Designing a minibinder against a PqqD family protein

The target was a PqqD family protein from Bacillota, or possibly one domain of it, and the binder was a 66-residue miniprotein. Every structure and effect described here was computed by predicting complexes and comparing their interfaces, and none was measured.

Target sequence: MDQNTNPEARNGDRKYRVRPGFVLREIAGEAAIIPVDGQGAFGNAIMAPNQTAAFLWKAFEQPRTIEEVVAAALEQFDAPRDTIRPAVEKFVMESLNLKTFEEVV

Starting binder: SPEEEETLGGFSIKNLTKAMKEVKRKRREREKRLRERLKKEGINVEREIIIDSYENNPMKIVHIPQ

Folding the sequences together gives this model.
């Protein structure tokens, strides 16, 4: 377990998940993510992901690494890895900043 | 659904529906213009993930009136 000293490989083992307190629903044909159960810091705001962001949100409803979700997205979307991987990385970073995601330690 | 006002997460379903219909309309208009621009640039726009990759804000914050 500790034989890999490459920091990038160690970072690749980190798992992320959607934090508790958000529900994903379809409303008027669009995905909506609605804060519930003590997510009062969001006030009167909800989130409306595009199709790609909604897929990524669902993929992180269980703890997963970025590479696991990149692999799932490559199977789901007919797009090159150079398009998919940066989108997943950005989504995770922004979701951590919004406090909608957490790292699973 | 009952005829009483229903809520989800403390938000009126009626207000959520109004807001999400507007999100859908604006998204369709934006995507149409983006597809037209990308076609002029010679970029294949048949794939939804390519369109999404050019979207500046893939997770829109939407404020729901109380």

The starting design lay across the target's strands and reached over to its helices. Binder Leu8 and Phe11, in an early loop, rested on target Ile34 and its neighbours. On the binder's first helix, Leu16 and Met20 covered target Ile27, while Arg27 formed a salt bridge with target Glu30. A stretch from binder Pro58 to Ile64 paired through backbone hydrogen bonds with the target strand running between Asn44 and Asn50. The binder's second helix used Arg47, Ile49 and Asp52 to meet the target around Thr52, Phe77 and Asp78.

Each trial made one or more swaps in the parent, meaning the best design up to that point, and was compared with it. Swaps always refer to binder residues.

Trial 1. The Gly9→Phe + Lys24→Trp + Gln66→His variant was predicted to lose a great deal of affinity. Gly9 had only grazed the target, whereas Phe9 lay against target Val23, Ile34 and Val36. Trp24 leaned on target Glu30 as the lysine had, but without a positive charge, and position 66 stayed marginal. The binder also shifted, losing the salt bridge from its Arg27 to target Glu30 and the hydrogen bonds from its Asp52 and Glu55 to target Gln51 and Asn50. Those losses may have outweighed the new hydrophobic contact, though no single swap could be blamed. The parent was kept.

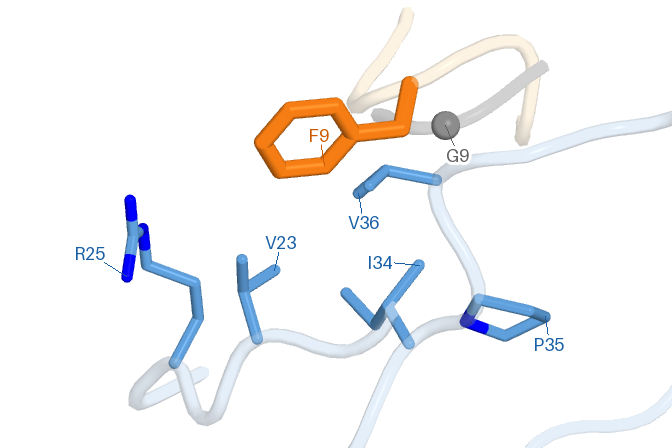
Gly9→Phe beside target Val23, Ile34 and Val36, with the old side chain in gray, the new one in orange and target residues in blue. In every panel, a dashed line is a polar contact in that particular model; the discussion ignores those that don't recur across predictions.

Trial 2. After Leu16→Ala + Pro58→Phe + Ile64→Thr, the binder was expected to bind far more loosely, and it could not be placed reliably on the target. In the parent, Leu16 had covered target Ile27 and Ile46, and Ile64 had met Ile46 as well. Alanine and threonine offer less nonpolar surface, so that patch may have been left poorly covered. Replacing Pro58 also removed a backbone constraint next to target Asn50. All three swaps were discarded.

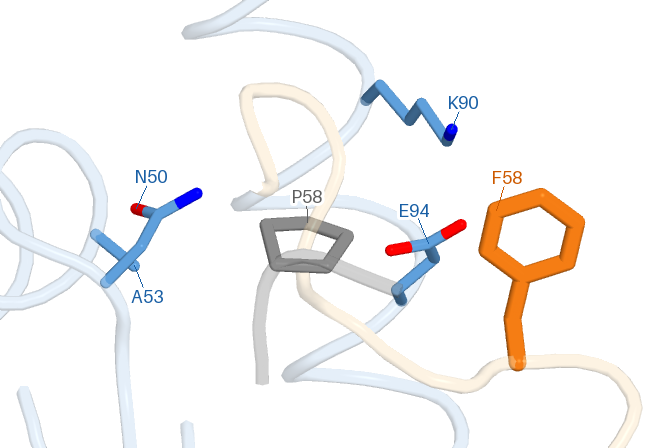
Pro58→Phe near target Asn50, Ala53 and Lys90, with the variant laid onto the parent's pose.

Trial 3. The predicted effect of Met20→Leu + Asp52→Ala + Val62→Ser on binding was strongly negative, with no trustworthy complex to inspect. The flexible Met20 had fitted among target Ile27, Glu30, Ala32 and Ala48, where a branched leucine might sit differently. Alanine could not repeat the side-chain hydrogen bonding of Asp52 at target Thr52, and serine was a small, polar substitute for Val62 against target Ile46. Any of these could have mattered, and the parent stayed.

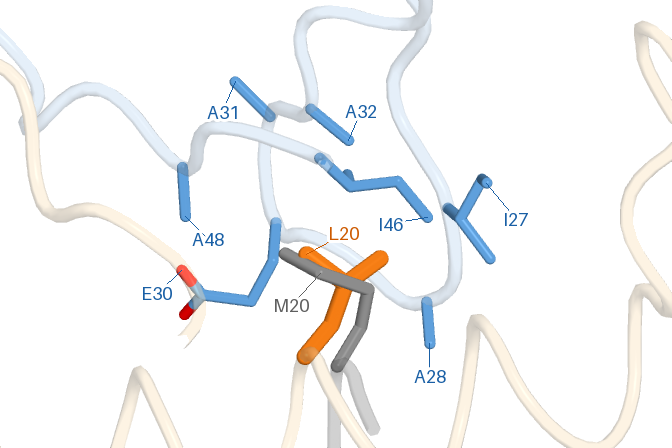
Met20→Leu among target Ile27, Glu30, Ala32 and Ala48.

Trial 4. With Leu8→Tyr + Leu16→Arg + His63→Leu, the binder was predicted to bind much worse, and its position became uncertain. Leu8 had rested on target Arg25 and Ile34, and His63 had hydrogen-bonded to target Asn44, which a leucine side chain cannot do. Arg16 would have brought a charge to target Ile27 and Ile46, a plausible cost that this combination could not isolate. Nothing was carried forward.

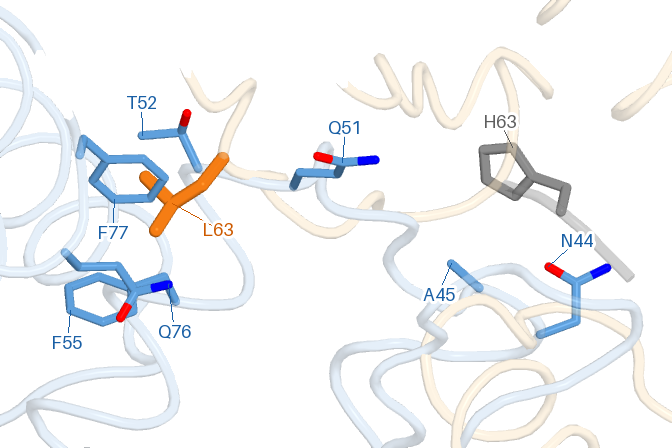
His63→Leu with target Asn44 and Ala45 among the residues drawn, the variant being laid onto the parent's pose.

Trial 5. After Met20→Phe + Lys21→Arg + Arg27→Lys, the computed affinity was much lower, and no dependable pose emerged. Lys21 had hardly reached target Ala28, so the other positions were likelier causes. A rigid ring may have been awkward in the site of Met20. Lysine kept the charge of Arg27 but lacked the broad guanidinium group with which arginine could engage both target Glu30 and the backbone of target Ala48. The parent was unchanged.

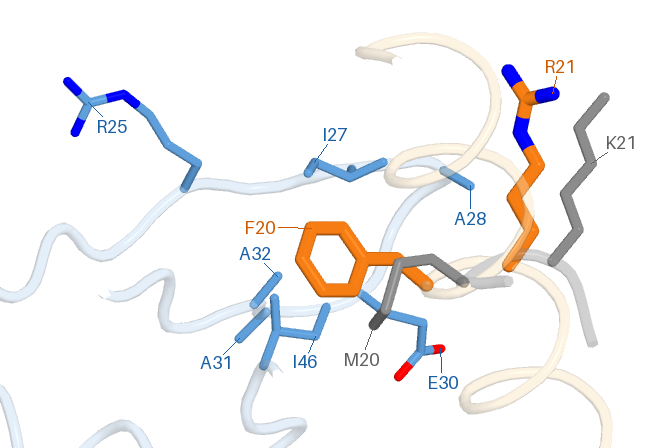
Met20→Phe and Lys21→Arg near target Ile27, Ala28 and Glu30, with the variant laid onto the parent's pose.

Trial 6. Modeling suggested that, upon Arg27→Tyr, the binder lost much of its affinity, and it could no longer be docked with confidence. Here a single swap was responsible. The arginine had tied together target Glu30, Ala48 and Asn50, and a neutral aromatic ring could neither form the salt bridge nor easily follow the same path. Arg27 was retained.

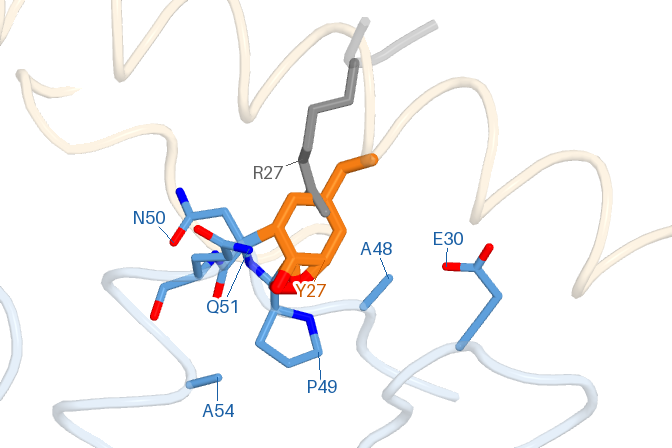
Arg27→Tyr beside target Glu30, Ala48, Pro49 and Asn50.

Trial 7. The Ser53→Met variant was predicted to keep about the same affinity. Serine had just brushed target Thr83, while methionine reached into the largely nonpolar patch of target Thr52, Phe77, Ala79, Thr83 and Ile84. Its neighbours rearranged, however: binder Ile49 left target Ile84 and binder Asp52 stopped resting on target Thr52, both settling against target Gln51. The new packing seemed to replace old packing rather than add to it, and the swap was not adopted.

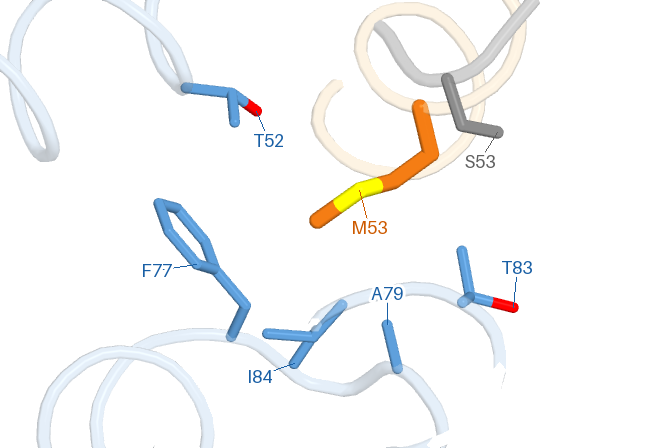
Ser53→Met among target Thr52, Phe77, Ala79, Thr83 and Ile84.

Trial 8. After Arg27→Gln, the binder was expected to bind more loosely. The shorter, neutral glutamine only skimmed target Glu30 and Asn50. The salt bridge and the hydrogen bond to the backbone of target Ala48 disappeared, as did the bond from binder Asp52 to target Gln51. Together with the tyrosine result, this suggested that the site needed charge and reach, and that polarity alone was not enough. Arginine stayed.

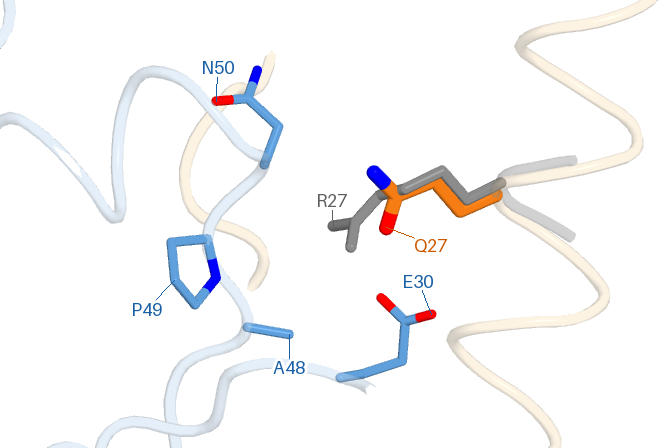
Arg27→Gln near target Glu30, Ala48 and Asn50.

Trial 9. The computed effect of Leu8→Gln on binding was strongly negative, and the binder's placement was unreliable. Leucine had lain against target Ile34 and Arg25, whose long side chain has a nonpolar stem. Glutamine is of similar size but ends in an amide that prefers water. Even in a loop near the chain's end, a hydrophobic contact appeared to be important, and Leu8 was kept.

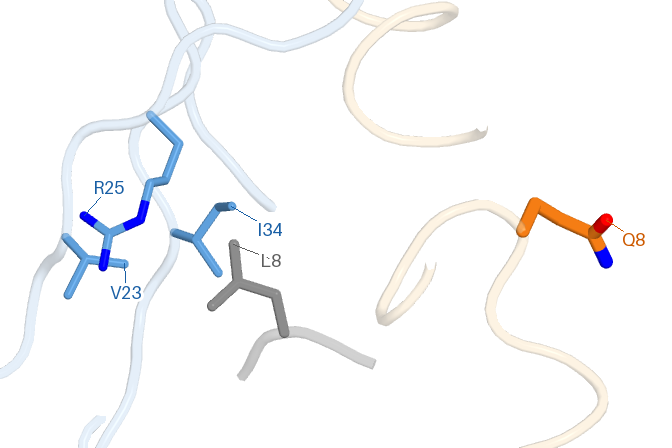
Leu8→Gln near target Val23, Arg25 and Ile34, with the variant laid onto the parent's pose.

Trial 10. With Ile49→Tyr + Asp52→Gln + Glu55→Tyr, the binder was predicted to bind better. Positions 49 and 52 gave up their hold around target Thr52 and made no lasting contact. Position 55, formerly hydrogen-bonded to target Asn50, now lay against target Thr83 and Ala87 and hydrogen-bonded to their backbone. Binder Ile50 met target Phe77, binder Ile51 met target Pro80, and binder Arg27 added a bond to the backbone of target Pro49. The second helix had apparently reseated itself, with Tyr54 now facing the target's nonpolar patch. The credit belonged to the set as a whole, and this variant became the parent.

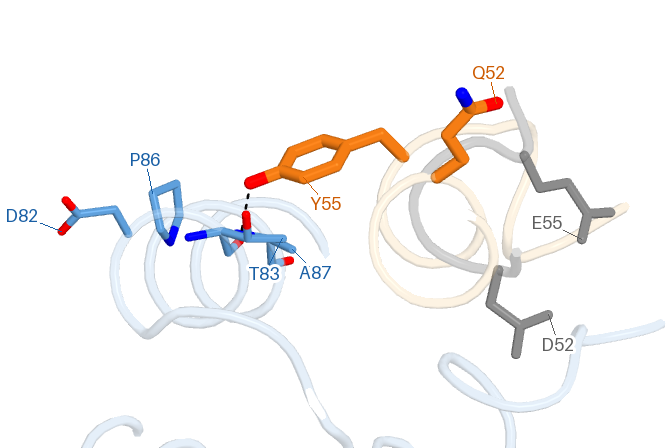
Glu55→Tyr and Asp52→Gln near target Asp82, Thr83, Pro86 and Ala87, with the old binder laid onto the new pose.

Trial 11. After Ile50→Phe, the predicted affinity was lower. Isoleucine had touched target Phe77, and the larger ring extended to target Thr52 and Ile84 as well. In exchange, binder Tyr54 lost target Phe77, binder Ile51 lost target Pro80, and the backbone of binder Ser53 lost its hydrogen bond to target Thr52. The ring probably competed for space that Tyr54 already used. Ile50 remained.

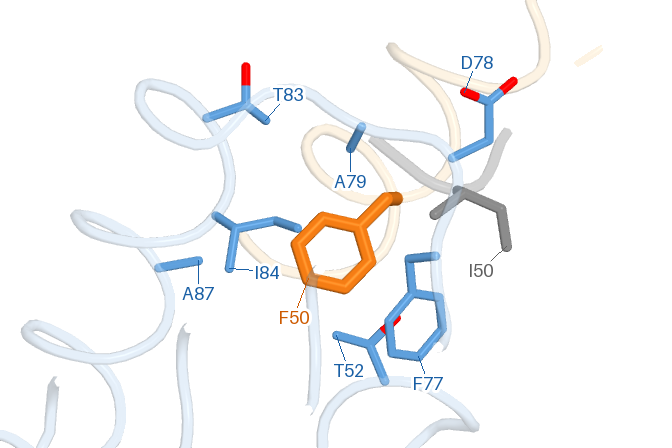
Ile50→Phe against target Thr52, Phe77 and Ile84.

Trial 12. Modeling suggested that, upon Leu16→Arg + Arg47→His + Tyr55→Lys, the binder lost a large part of its affinity, leaving no credible pose. As in trial 4, arginine replaced a leucine that had covered target Ile27 and Ile46. Histidine, being shorter and mostly neutral, was unlikely to preserve the salt bridge of Arg47 with target Asp78, and lysine removed the ring that had rested on target Thr83 and Ala87. The contributions could not be separated, and the parent stood.

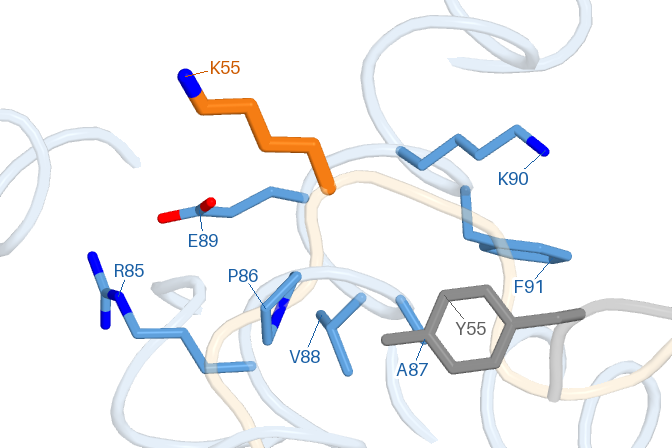
Tyr55→Lys near target Pro86, Ala87 and Lys90, with the variant laid onto the parent's pose.

Trial 13. The Lys21→Ile + Arg47→Gln + Ile61→Lys variant was predicted to hold its affinity roughly level. Position 21 still scarcely touched target Ala28. Gln47 replaced the salt bridge to target Asp78 with a hydrogen bond, and Lys61 lay more closely against target Ala45 and Met47 than isoleucine had. Small gains and losses appeared elsewhere. The charge at position 47 thus seemed less critical than that at 27, although the other swaps might have compensated. The parent was retained.

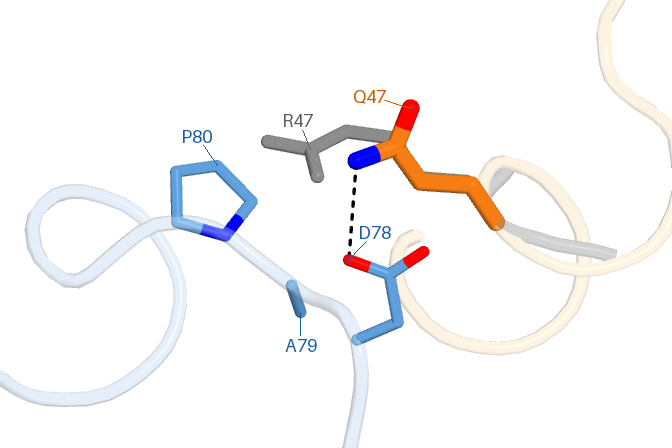
Arg47→Gln beside target Asp78, Ala79 and Pro80.

Trial 14. After Pro58→Phe, this time on its own, the binder was expected to bind more loosely. The backbone hydrogen bond to target Asn50 survived, and the ring found target Ala53, Ala87, Lys90 and Phe91. However, binder Met20 came away from target Ala48, binder Arg27 stopped resting on target Asn50, and binder Ser53 lost its backbone bond to target Thr52. Proline may have held the loop in a shape that served these contacts, and it was kept.

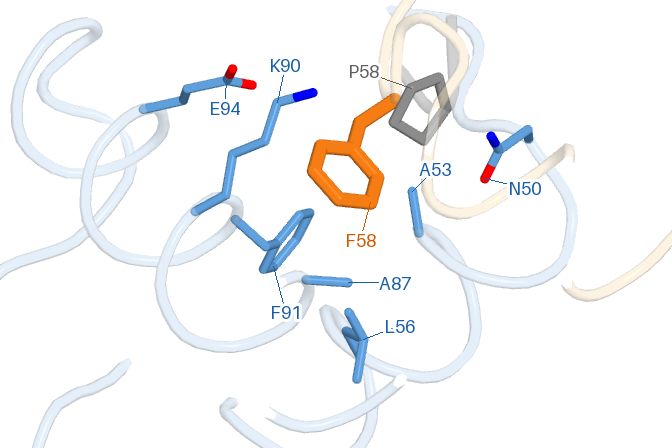
Pro58→Phe among target Asn50, Ala53, Ala87, Lys90 and Phe91.

Trial 15. The predicted effect of Tyr54→Phe on binding was positive. Both rings sat against target Thr52, Phe77, Thr83, Ile84 and Ala87, so the contacts alone did not explain the gain. The tyrosine hydroxyl had shown no hydrogen bond to the target, and removing it may have spared the cost of burying an unpaired polar group. This variant became the parent.

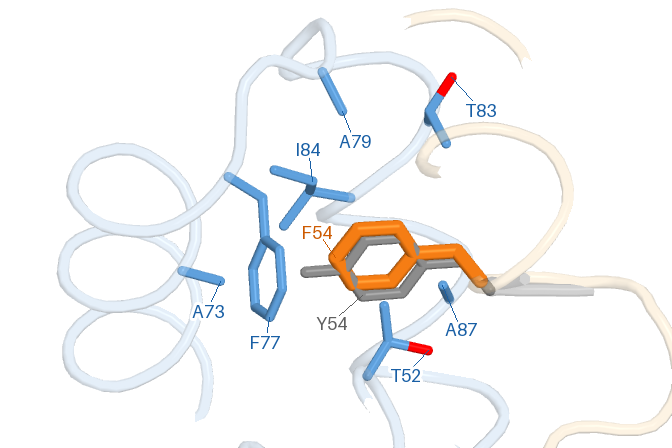
Tyr54→Phe within target Thr52, Phe77, Thr83, Ile84 and Ala87.

Trial 16. With Phe54→Ala, the binder was predicted to bind worse. The methyl group only grazed target Thr52 and Ala87 and left Phe77, Thr83 and Ile84 untouched. Binder Ile51 also slipped off target Ala79 and Pro80, and binder Arg47 lost its salt bridge to target Asp78. The ring apparently both filled the pocket and steadied the helix, and minor gains elsewhere did not make up for it. Phe54 stayed.

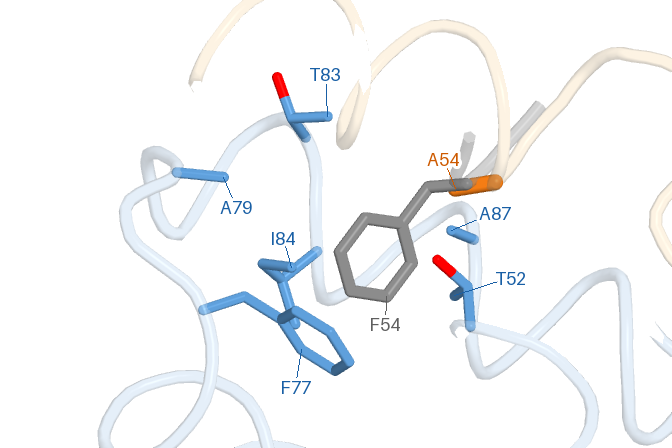
Phe54→Ala near target Thr52, Phe77, Ile84 and Ala87.

Trial 17. After Val45→Pro, the computed affinity was about the same. Neither residue made lasting contact with the target. Proline often disrupts a helix, but it may have been tolerated here because the position lay near the start of the second helix. The swap was not adopted.

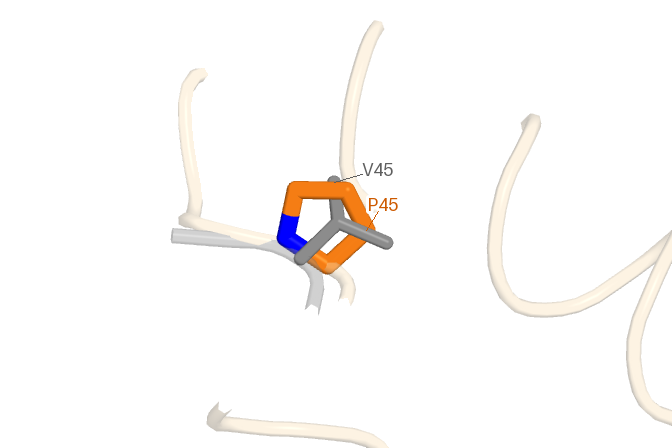
Val45→Pro, with no target residue close enough to be drawn.

The best design overall came from trial 15 and carried Ile49→Tyr + Asp52→Gln + Tyr54→Phe + Glu55→Tyr. It was predicted to bind better than the start, with a confidently modelled interface, although Tyr55 was no longer among its steady contacts.

Final binder: SPEEEETLGGFSIKNLTKAMKEVKRKRREREKRLRERLKKEGINVEREYIIQSFYNNPMKIVHIPQ

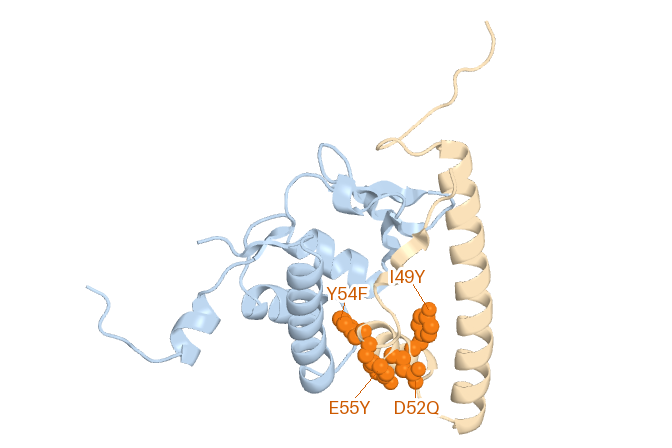
The whole final complex, with the target in pale blue, the binder in pale orange and side chains that differ from the start as orange spheres.

For this target, the predictions favored a binder that paired its residues 58 to 64 with the target's Asn44 to Asn50 strand and anchored side chains on both sides. On one side, they favored a hydrophobic leucine at binder position 8 against target Ile34, and arginine at 27 to reach target Glu30 and the nearby backbone. The nonpolar Leu16, Met20, Val62 and Ile64 of the binder covered the surface around target Ile27 and Ile46 and seemed worth keeping, though they were only changed in combinations. On the other side, phenylalanine was preferred at binder position 54, in the pocket by target Phe77 and Ile84, with isoleucine at 50 and proline at 58. The swaps to avoid were a polar residue at 8, a neutral one at 27, a small one at 54, and bulky rings at 50 or 58 that gained contacts while dislodging others.